Student: The target is a DNA-binding protein from Gammaproteobacteria.

Target sequence: MELIEDRAKLLIKKAGIDNLARSSKIGNSRWKAVLYKGVRMSTNELEVVKKLYPQYSLWLICGDIAPETGQTSPQYDEVNSKLDSHAEG

Starting minibinder sequence: SEEEDEENFYKRILRRFAKNILKDLIAMVEAQIAADDDGKIALKRRLLNRLKKLLKKIEAEEAAQ

Predicted starting complex, target first:
Amino acid sequence: MELIEDRAKLLIKKAGIDNLARSSKIGNSRWKAVLYKGVRMSTNELEVVKKLYPQYSLWLICGDIAPETGQTSPQYDEVNSKLDSHAEG
Amino acid sequence: SEEEDEENFYKRILRRFAKNILKDLIAMVEAQIAADDDGKIALKRRLLNRLKKLLKKIEAEEAAQ
Repeated sequence: MELIEDRAKLLIKKAGIDNLARSSKIGNSRWKAVLYKGVRMSTNELEVVKKLYPQYSLWLICGDIAPETGQTSPQYDEVNSKLDSHAEG
Repeated sequence: SEEEDEENFYKRILRRFAKNILKDLIAMVEAQIAADDDGKIALKRRLLNRLKKLLKKIEAEEAAQ
């Protein structure tokens, strides 16, 4: 259960607090508290993260990926982005 | 204790969140299997079975509380 929160924090860092504040009803102070002050995420923050990154839903709850379904992770996408840009055999 | 009560409440929040995501994932994978458009049905069925088992487990845990 703690791992869901940890993975959600990675997504908050990826999205950026300013972006999250602009795209949701949750303000900068709340996002900073969740990310840096050990304040526990509510369903509100979790739903914002889920809606922003639907491709990471499986990874968020299980830590797993299933690329055959379109379900990936930030790390998987980062590696594949680098391969697309600088591919070597 | 108060710390234990808060932790149990938070675990229930996370469990409910995970349950809702599982339902969405199951519907998505079922739709992909029905479309049968990439030749990966066996992989998708294995994931679907795992997701359904997890959902039954979470629903049983909710019923027990």

All structures and binding outcomes here are predictions, with no experimental measurements behind them.

The binder's R15 only grazes the target's M1. How does R to L at position 15 compare with the starting design in affinity?

Tutor: Its predicted affinity is a close match, so the starting design remains the current lead. Leucine rests against target M1 while binder A18 loses target I61, perhaps an even trade.

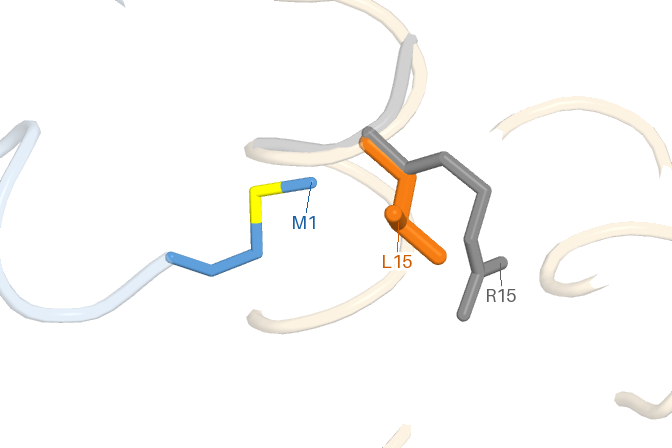
R to L at position 15 beside target M1, with the old side chain gray, the new one orange and target residues blue. Here and below, any dashes link polar atoms that lie close in one sampled model; the text goes by what most predictions agree on, which may be fewer bonds.

Student: Binder L47 sits against target L58. Does L to A at position 47 weaken the interaction?

Tutor: No, the predicted interaction tightens, and this becomes the current lead. Alanine touches target E68. Binder F17 gains target E47, binder V29 reaches target T69, and binder R50 hydrogen-bonds to the backbone of target I65. In exchange, F17 leaves target I4 and K50, and binder D24 loses its salt bridge to K50. A smaller side chain may let the helices settle differently.

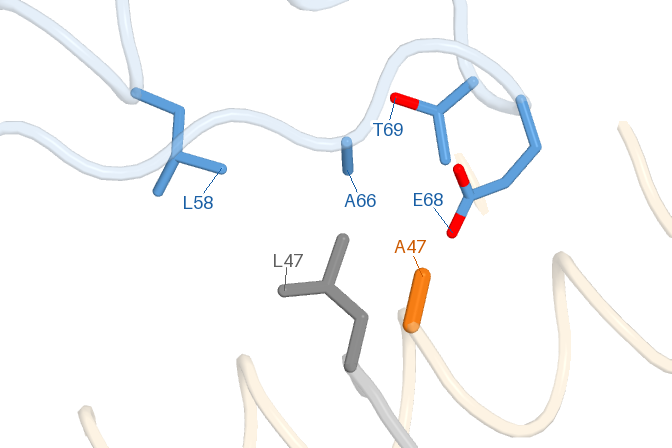
L to A at position 47, with target L58, A66, E68 and T69.

Student: Binder Y10 leans on target E5 and R40, hydrogen-bonding to E5 and the backbone of target M41. True or false: Y to H at position 10 favors binding.

Tutor: False; predicted binding is unaffected. Histidine keeps the E5 bond and R40 contact, and binder E6 adds a backbone hydrogen bond with R40, possibly offsetting the lost M41 bond.

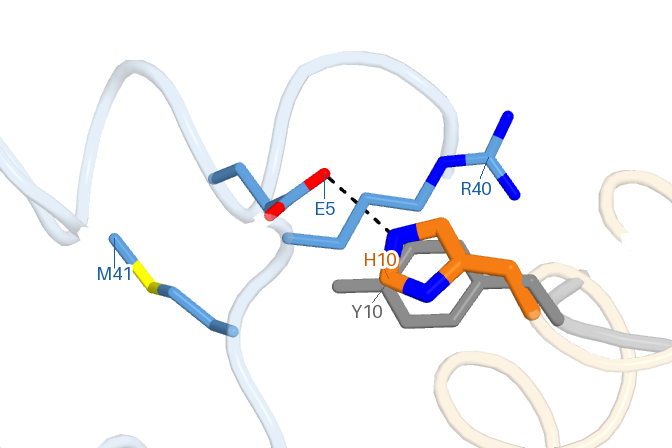
Y to H at position 10, with target E5, R40 and M41.

Student: Binder L22 contacts target I61. How does L to I at position 22 change engagement?

Tutor: Modelled engagement is unchanged. Isoleucine, similarly hydrophobic, keeps that contact and seems an adequate substitute. Binder I58 also reaches target M1.

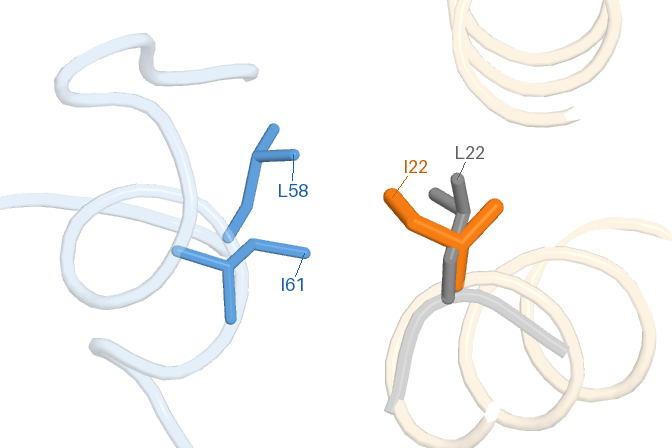
L to I at position 22, with target L58 and I61.

Student: Binder I13 brushes target T43. How does I to M at position 13 compare with the current lead?

Tutor: The two are predicted to bind about equally. The longer methionine lies against target S42 and T43, apparently too little to matter alone.

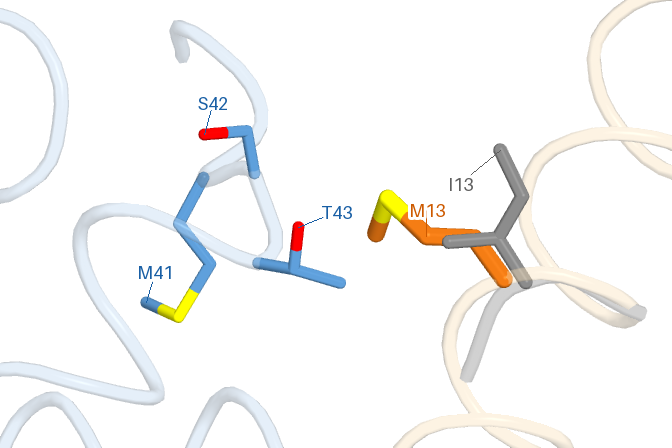
I to M at position 13, with target M41, S42 and T43.

Student: Does Y to W at position 10, where tyrosine meets target E5, R40 and M41, weaken the interaction?

Tutor: No, the computed interaction is essentially unaffected. Tryptophan hydrogen-bonds to E5 and covers all three plus target S42, while binder L14 gains target I4. The larger ring seems to offer no net advantage.

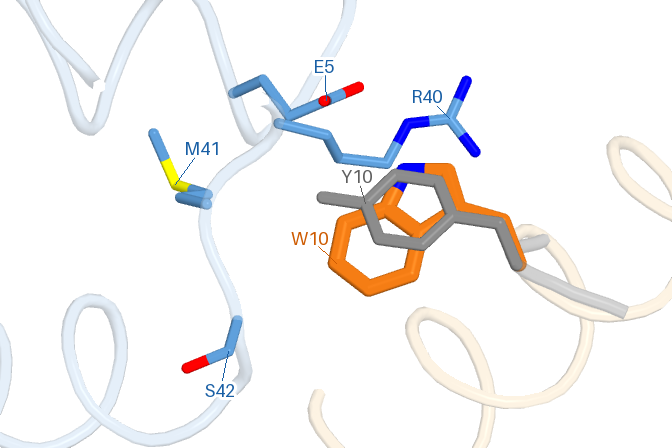
Y to W at position 10, with target E5, R40, M41 and S42.

Student: Take Y to F at position 10, F to V at position 17 and D to Y at position 38. Binder Y10 bonds to target E5 and M41, binder F17 nestles among target L46, E47, L60 and I61, and the binder's loop residue D38 skims target E68. True or false: this favors binding.

Tutor: False; it is predicted to disfavor binding. F10 stays in contact but loses both hydrogen bonds, V17 only grazes target T43, and Y38 makes no lasting contact. Removing the large ring from a mostly hydrophobic patch is a plausible cause, though no change is isolated.

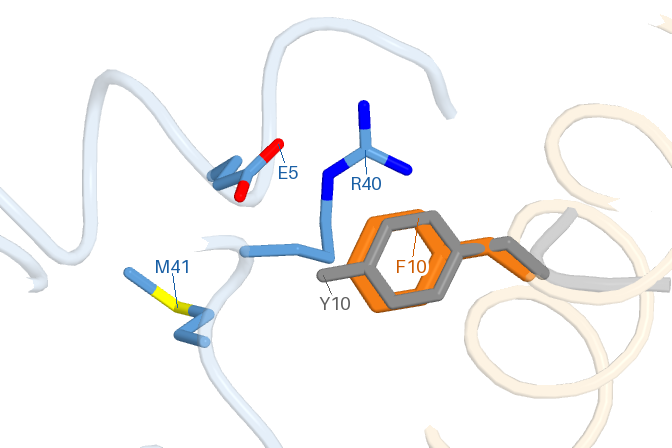
Y to F at position 10, with target E5, R40 and M41.

Student: Binder N20 has no stable partner, while binder L43 and L54 touch target E68 and C62 respectively. How do N to S at position 20, L to E at position 43 and L to Y at position 54 change engagement?

Tutor: They leave predicted engagement unchanged. S20 stays unpartnered, E43 still touches E68, and Y54 keeps C62 while hydrogen-bonding to target D64. Binder R50 loses its salt bridge to E68, so gains and losses may cancel.

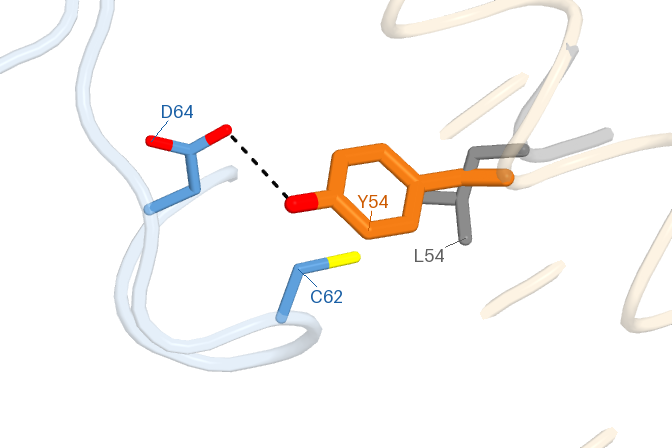
L to Y at position 54, with target C62 and D64.

Student: How does L to P at position 43, where leucine touches target E68, compare with the current lead?

Tutor: It matches closely in predicted affinity, and the contact persists. Proline often disrupts helices, but may be tolerated this near the start of the second helix.

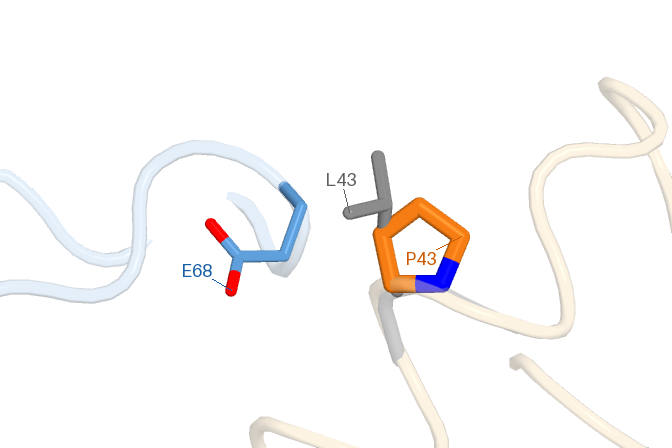
L to P at position 43, with target E68.

Student: Binder L54 rests on target C62. Does L to I at position 54 weaken the interaction?

Tutor: No, the modelled interaction holds. Isoleucine scarcely reaches C62, suggesting that this contact alone contributes little.

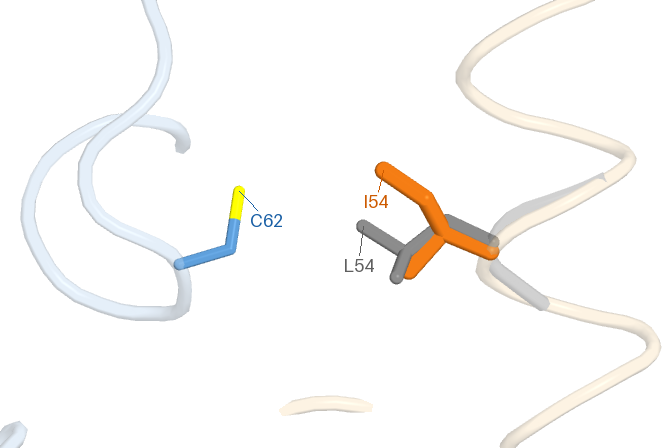
L to I at position 54, with target C62.

Student: True or false: I to R at position 13, where isoleucine skims target T43, favors binding.

Tutor: False; binding is expected to stay about the same. Arginine also only skims T43, apparently finding no useful partner. The salt bridge from binder R50 to target E68 disappears without evident cost.

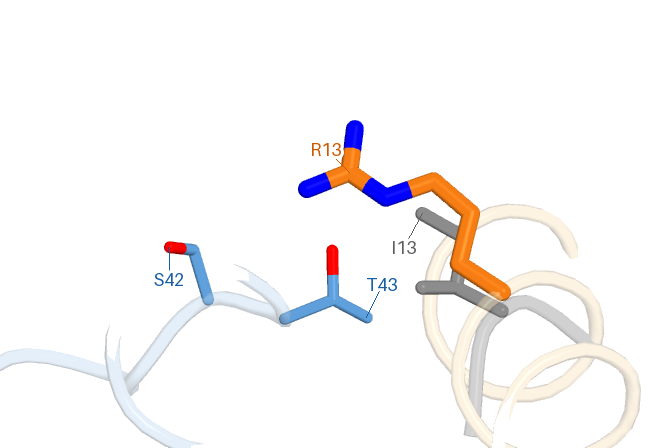
I to R at position 13, with target S42 and T43.

Student: Binder E2 and K56 lack stable target contacts, and binder L43 touches target E68. How do E to V at position 2, L to E at position 43 and K to R at position 56 change engagement?

Tutor: Computed engagement is unchanged. V2 and R56 remain unengaged, E43 keeps the E68 contact, and binder Y10 settles against target M41. Position 43 seems undemanding, even accepting a like charge.

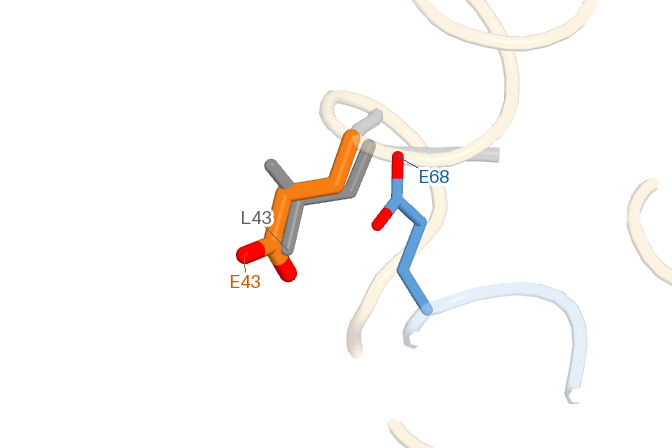
L to E at position 43, with target E68.

Student: Binder R50 forms salt bridges with target D64 and E68 and bonds to the target's I65 backbone. How does R to H at position 50 compare with the current lead?

Tutor: Predicted affinity is much the same. Histidine makes just a hydrogen bond to D64, and binder A47 loses E68, so those salt bridges look dispensable.

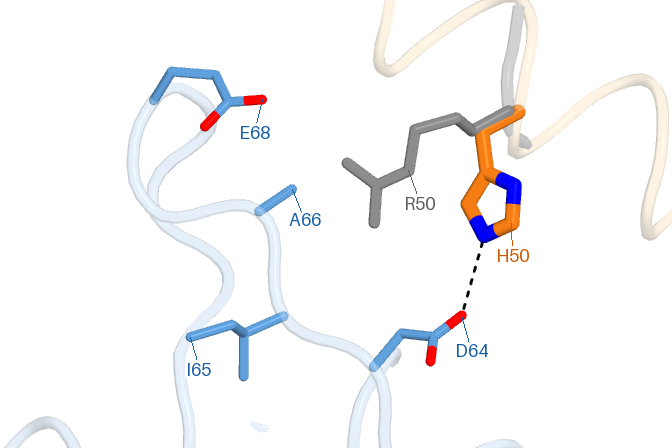
R to H at position 50, with target D64, I65, A66 and E68.

Student: Does R to Y at position 50, replacing those same arginine contacts, weaken the interaction?

Tutor: No, the predicted interaction is essentially unaffected. Tyrosine lies against target D64 and hydrogen-bonds to it. A polar link to D64, shared by all three side chains, may suffice.

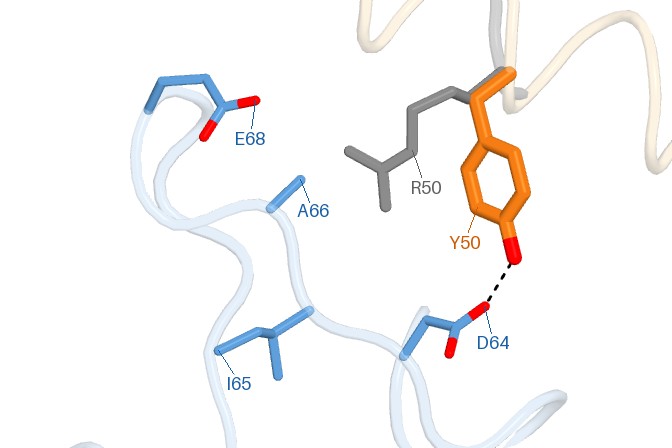
R to Y at position 50, with target D64, I65, A66 and E68.

Student: Binder L22 lies against target I61. True or false: L to R at position 22 favors binding.

Tutor: False; it is predicted to disfavor binding strongly. Arginine still touches I61, and binder D24 regains target K50, but binder A47 and R50 lose target E68, and binder L51 loses target L58. A long, charged side chain probably fits this hydrophobic spot poorly and disturbs the second helix.

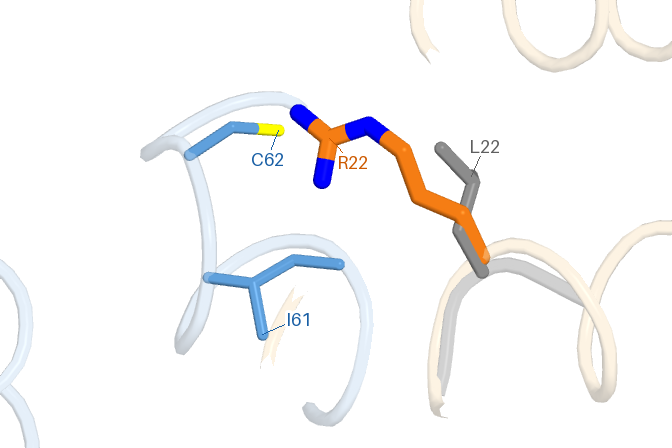
L to R at position 22, with target I61 and C62.

Student: Binder E7 forms a salt bridge with target R40, while binder I13 and D38 graze target T43 and E68. How do E to W at position 7, I to D at position 13 and D to N at position 38 change engagement?

Tutor: They weaken predicted engagement. W7 merely brushes target M1 and R40, D13 grazes T43, and N38 has no stable contact. Binder L25 loses target S57, and binder R50 loses E68. The missing R40 bridge may matter, but the changes cannot be separated.

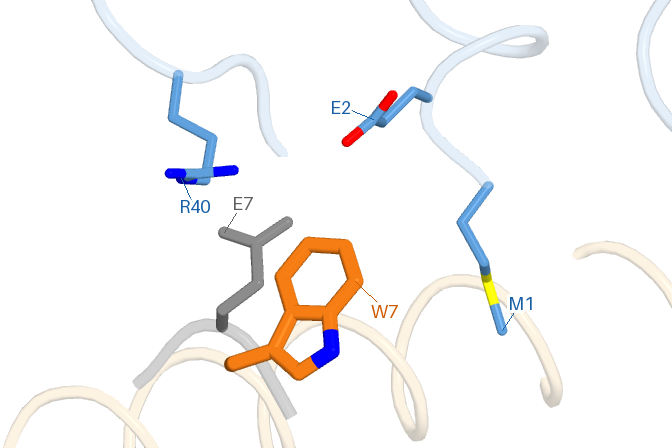
E to W at position 7, with target M1, E2 and R40.

Student: Binder Y10 bonds to target E5 and M41, binder L25 touches target S57, L58 and Q71, and binder Q32 bonds to the target's T69 backbone. How does combining Y to D at position 10, L to N at position 25 and Q to S at position 32 compare with the current lead?

Tutor: It falls far short in predicted affinity. D10 forms a salt bridge with target R40 as binder E7 loses its own. N25 bonds to S57 and keeps Q71 but leaves L58, and S32 disengages. The new polar links probably cannot replace the lost packing and hydrogen bonds.

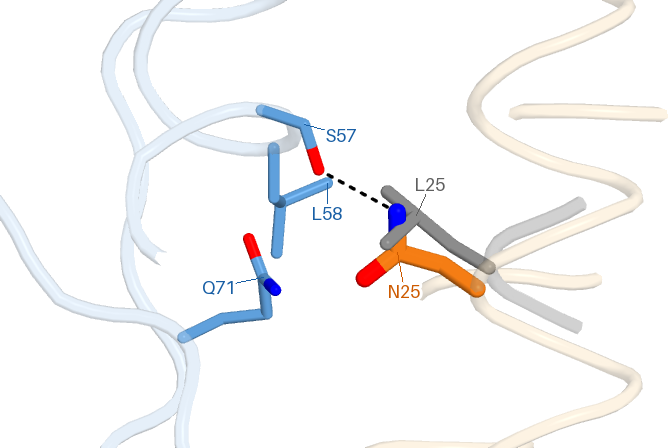
L to N at position 25, with target S57, L58 and Q71.

Student: Binder Y10 meets target E5, R40 and M41, binder I13 grazes target T43, and binder L54 touches target C62. Do Y to H at position 10, I to M at position 13 and L to Y at position 54 together weaken the interaction?

Tutor: No, the predicted interaction tightens, making this the current lead. H10 holds E5 and R40, M13 spans target S42, T43 and L46, and Y54 keeps C62 and hydrogen-bonds to target D64. Binder L14 gains target I4, while binder A47 and R50 lose target E68. Each change appears earlier in a design with no clear gain, so small benefits may be adding up.

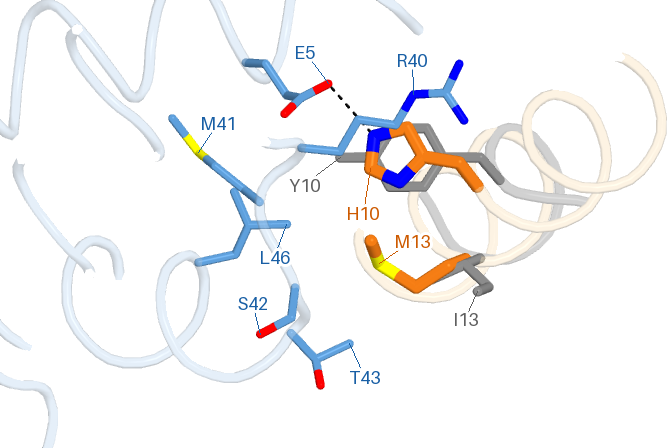
Y to H at position 10 and I to M at position 13, with target E5, R40, S42, T43 and L46.

Student: Binder L14 touches target I4, binder L25 meets target S57, L58 and Q71, and binder Q32 bonds to target T69. True or false: L to M at position 14, L to S at position 25 and Q to W at position 32 favor binding.

Tutor: False; predicted binding is far weaker. M14 shifts to target L46, S25 disengages, and W32 touches T69 without the hydrogen bond. Binder M13 loses target S42 and L46, and binder K44 loses target E68. Both designs altering positions 25 and 32 fare badly, which implicates that pair without singling out either.

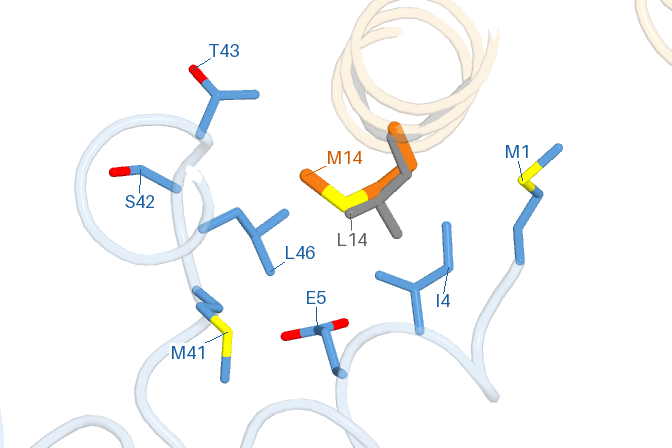
L to M at position 14, with target I4, S42, T43 and L46.

Student: Which design is best overall?

Tutor: The current lead, predicted to bind far better than the start, with a confidently modelled interface. It carries L to A at position 47, Y to H at position 10, I to M at position 13 and L to Y at position 54.

Final sequence: SEEEDEENFHKRMLRRFAKNILKDLIAMVEAQIAADDDGKIALKRRALNRLKKYLKKIEAEEAAQ

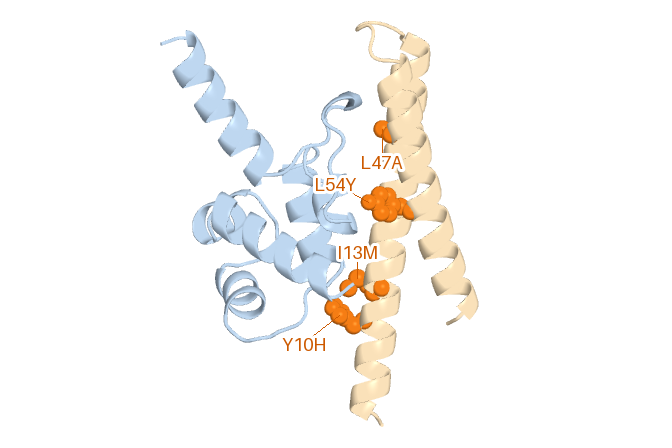
The final complex, with the target pale blue, the binder pale orange and side chains that differ from the start as orange spheres.

Student: What does this target want from a binder?

Tutor: The predictions favor a hydrophobic face on the binder's first helix, with F17, I21, L22 and L25 covering target L46, L58, L60 and I61. Polar partners flank it: an acid at binder position 7 for target R40, a hydrogen-bonding ring at 10 for target E5, and glutamine at 32 for target T69. They also favor a small residue at binder position 47, and histidine at 10, methionine at 13 and tyrosine at 54 in combination. Binder position 43 is permissive, and 50 accepts several hydrogen-bond donors facing target D64. The predictions argue against arginine at 22 and, less certainly because the changes come in groups, against shrinking 17, making 25 small and polar, or giving up the polar contacts at 7 and 32.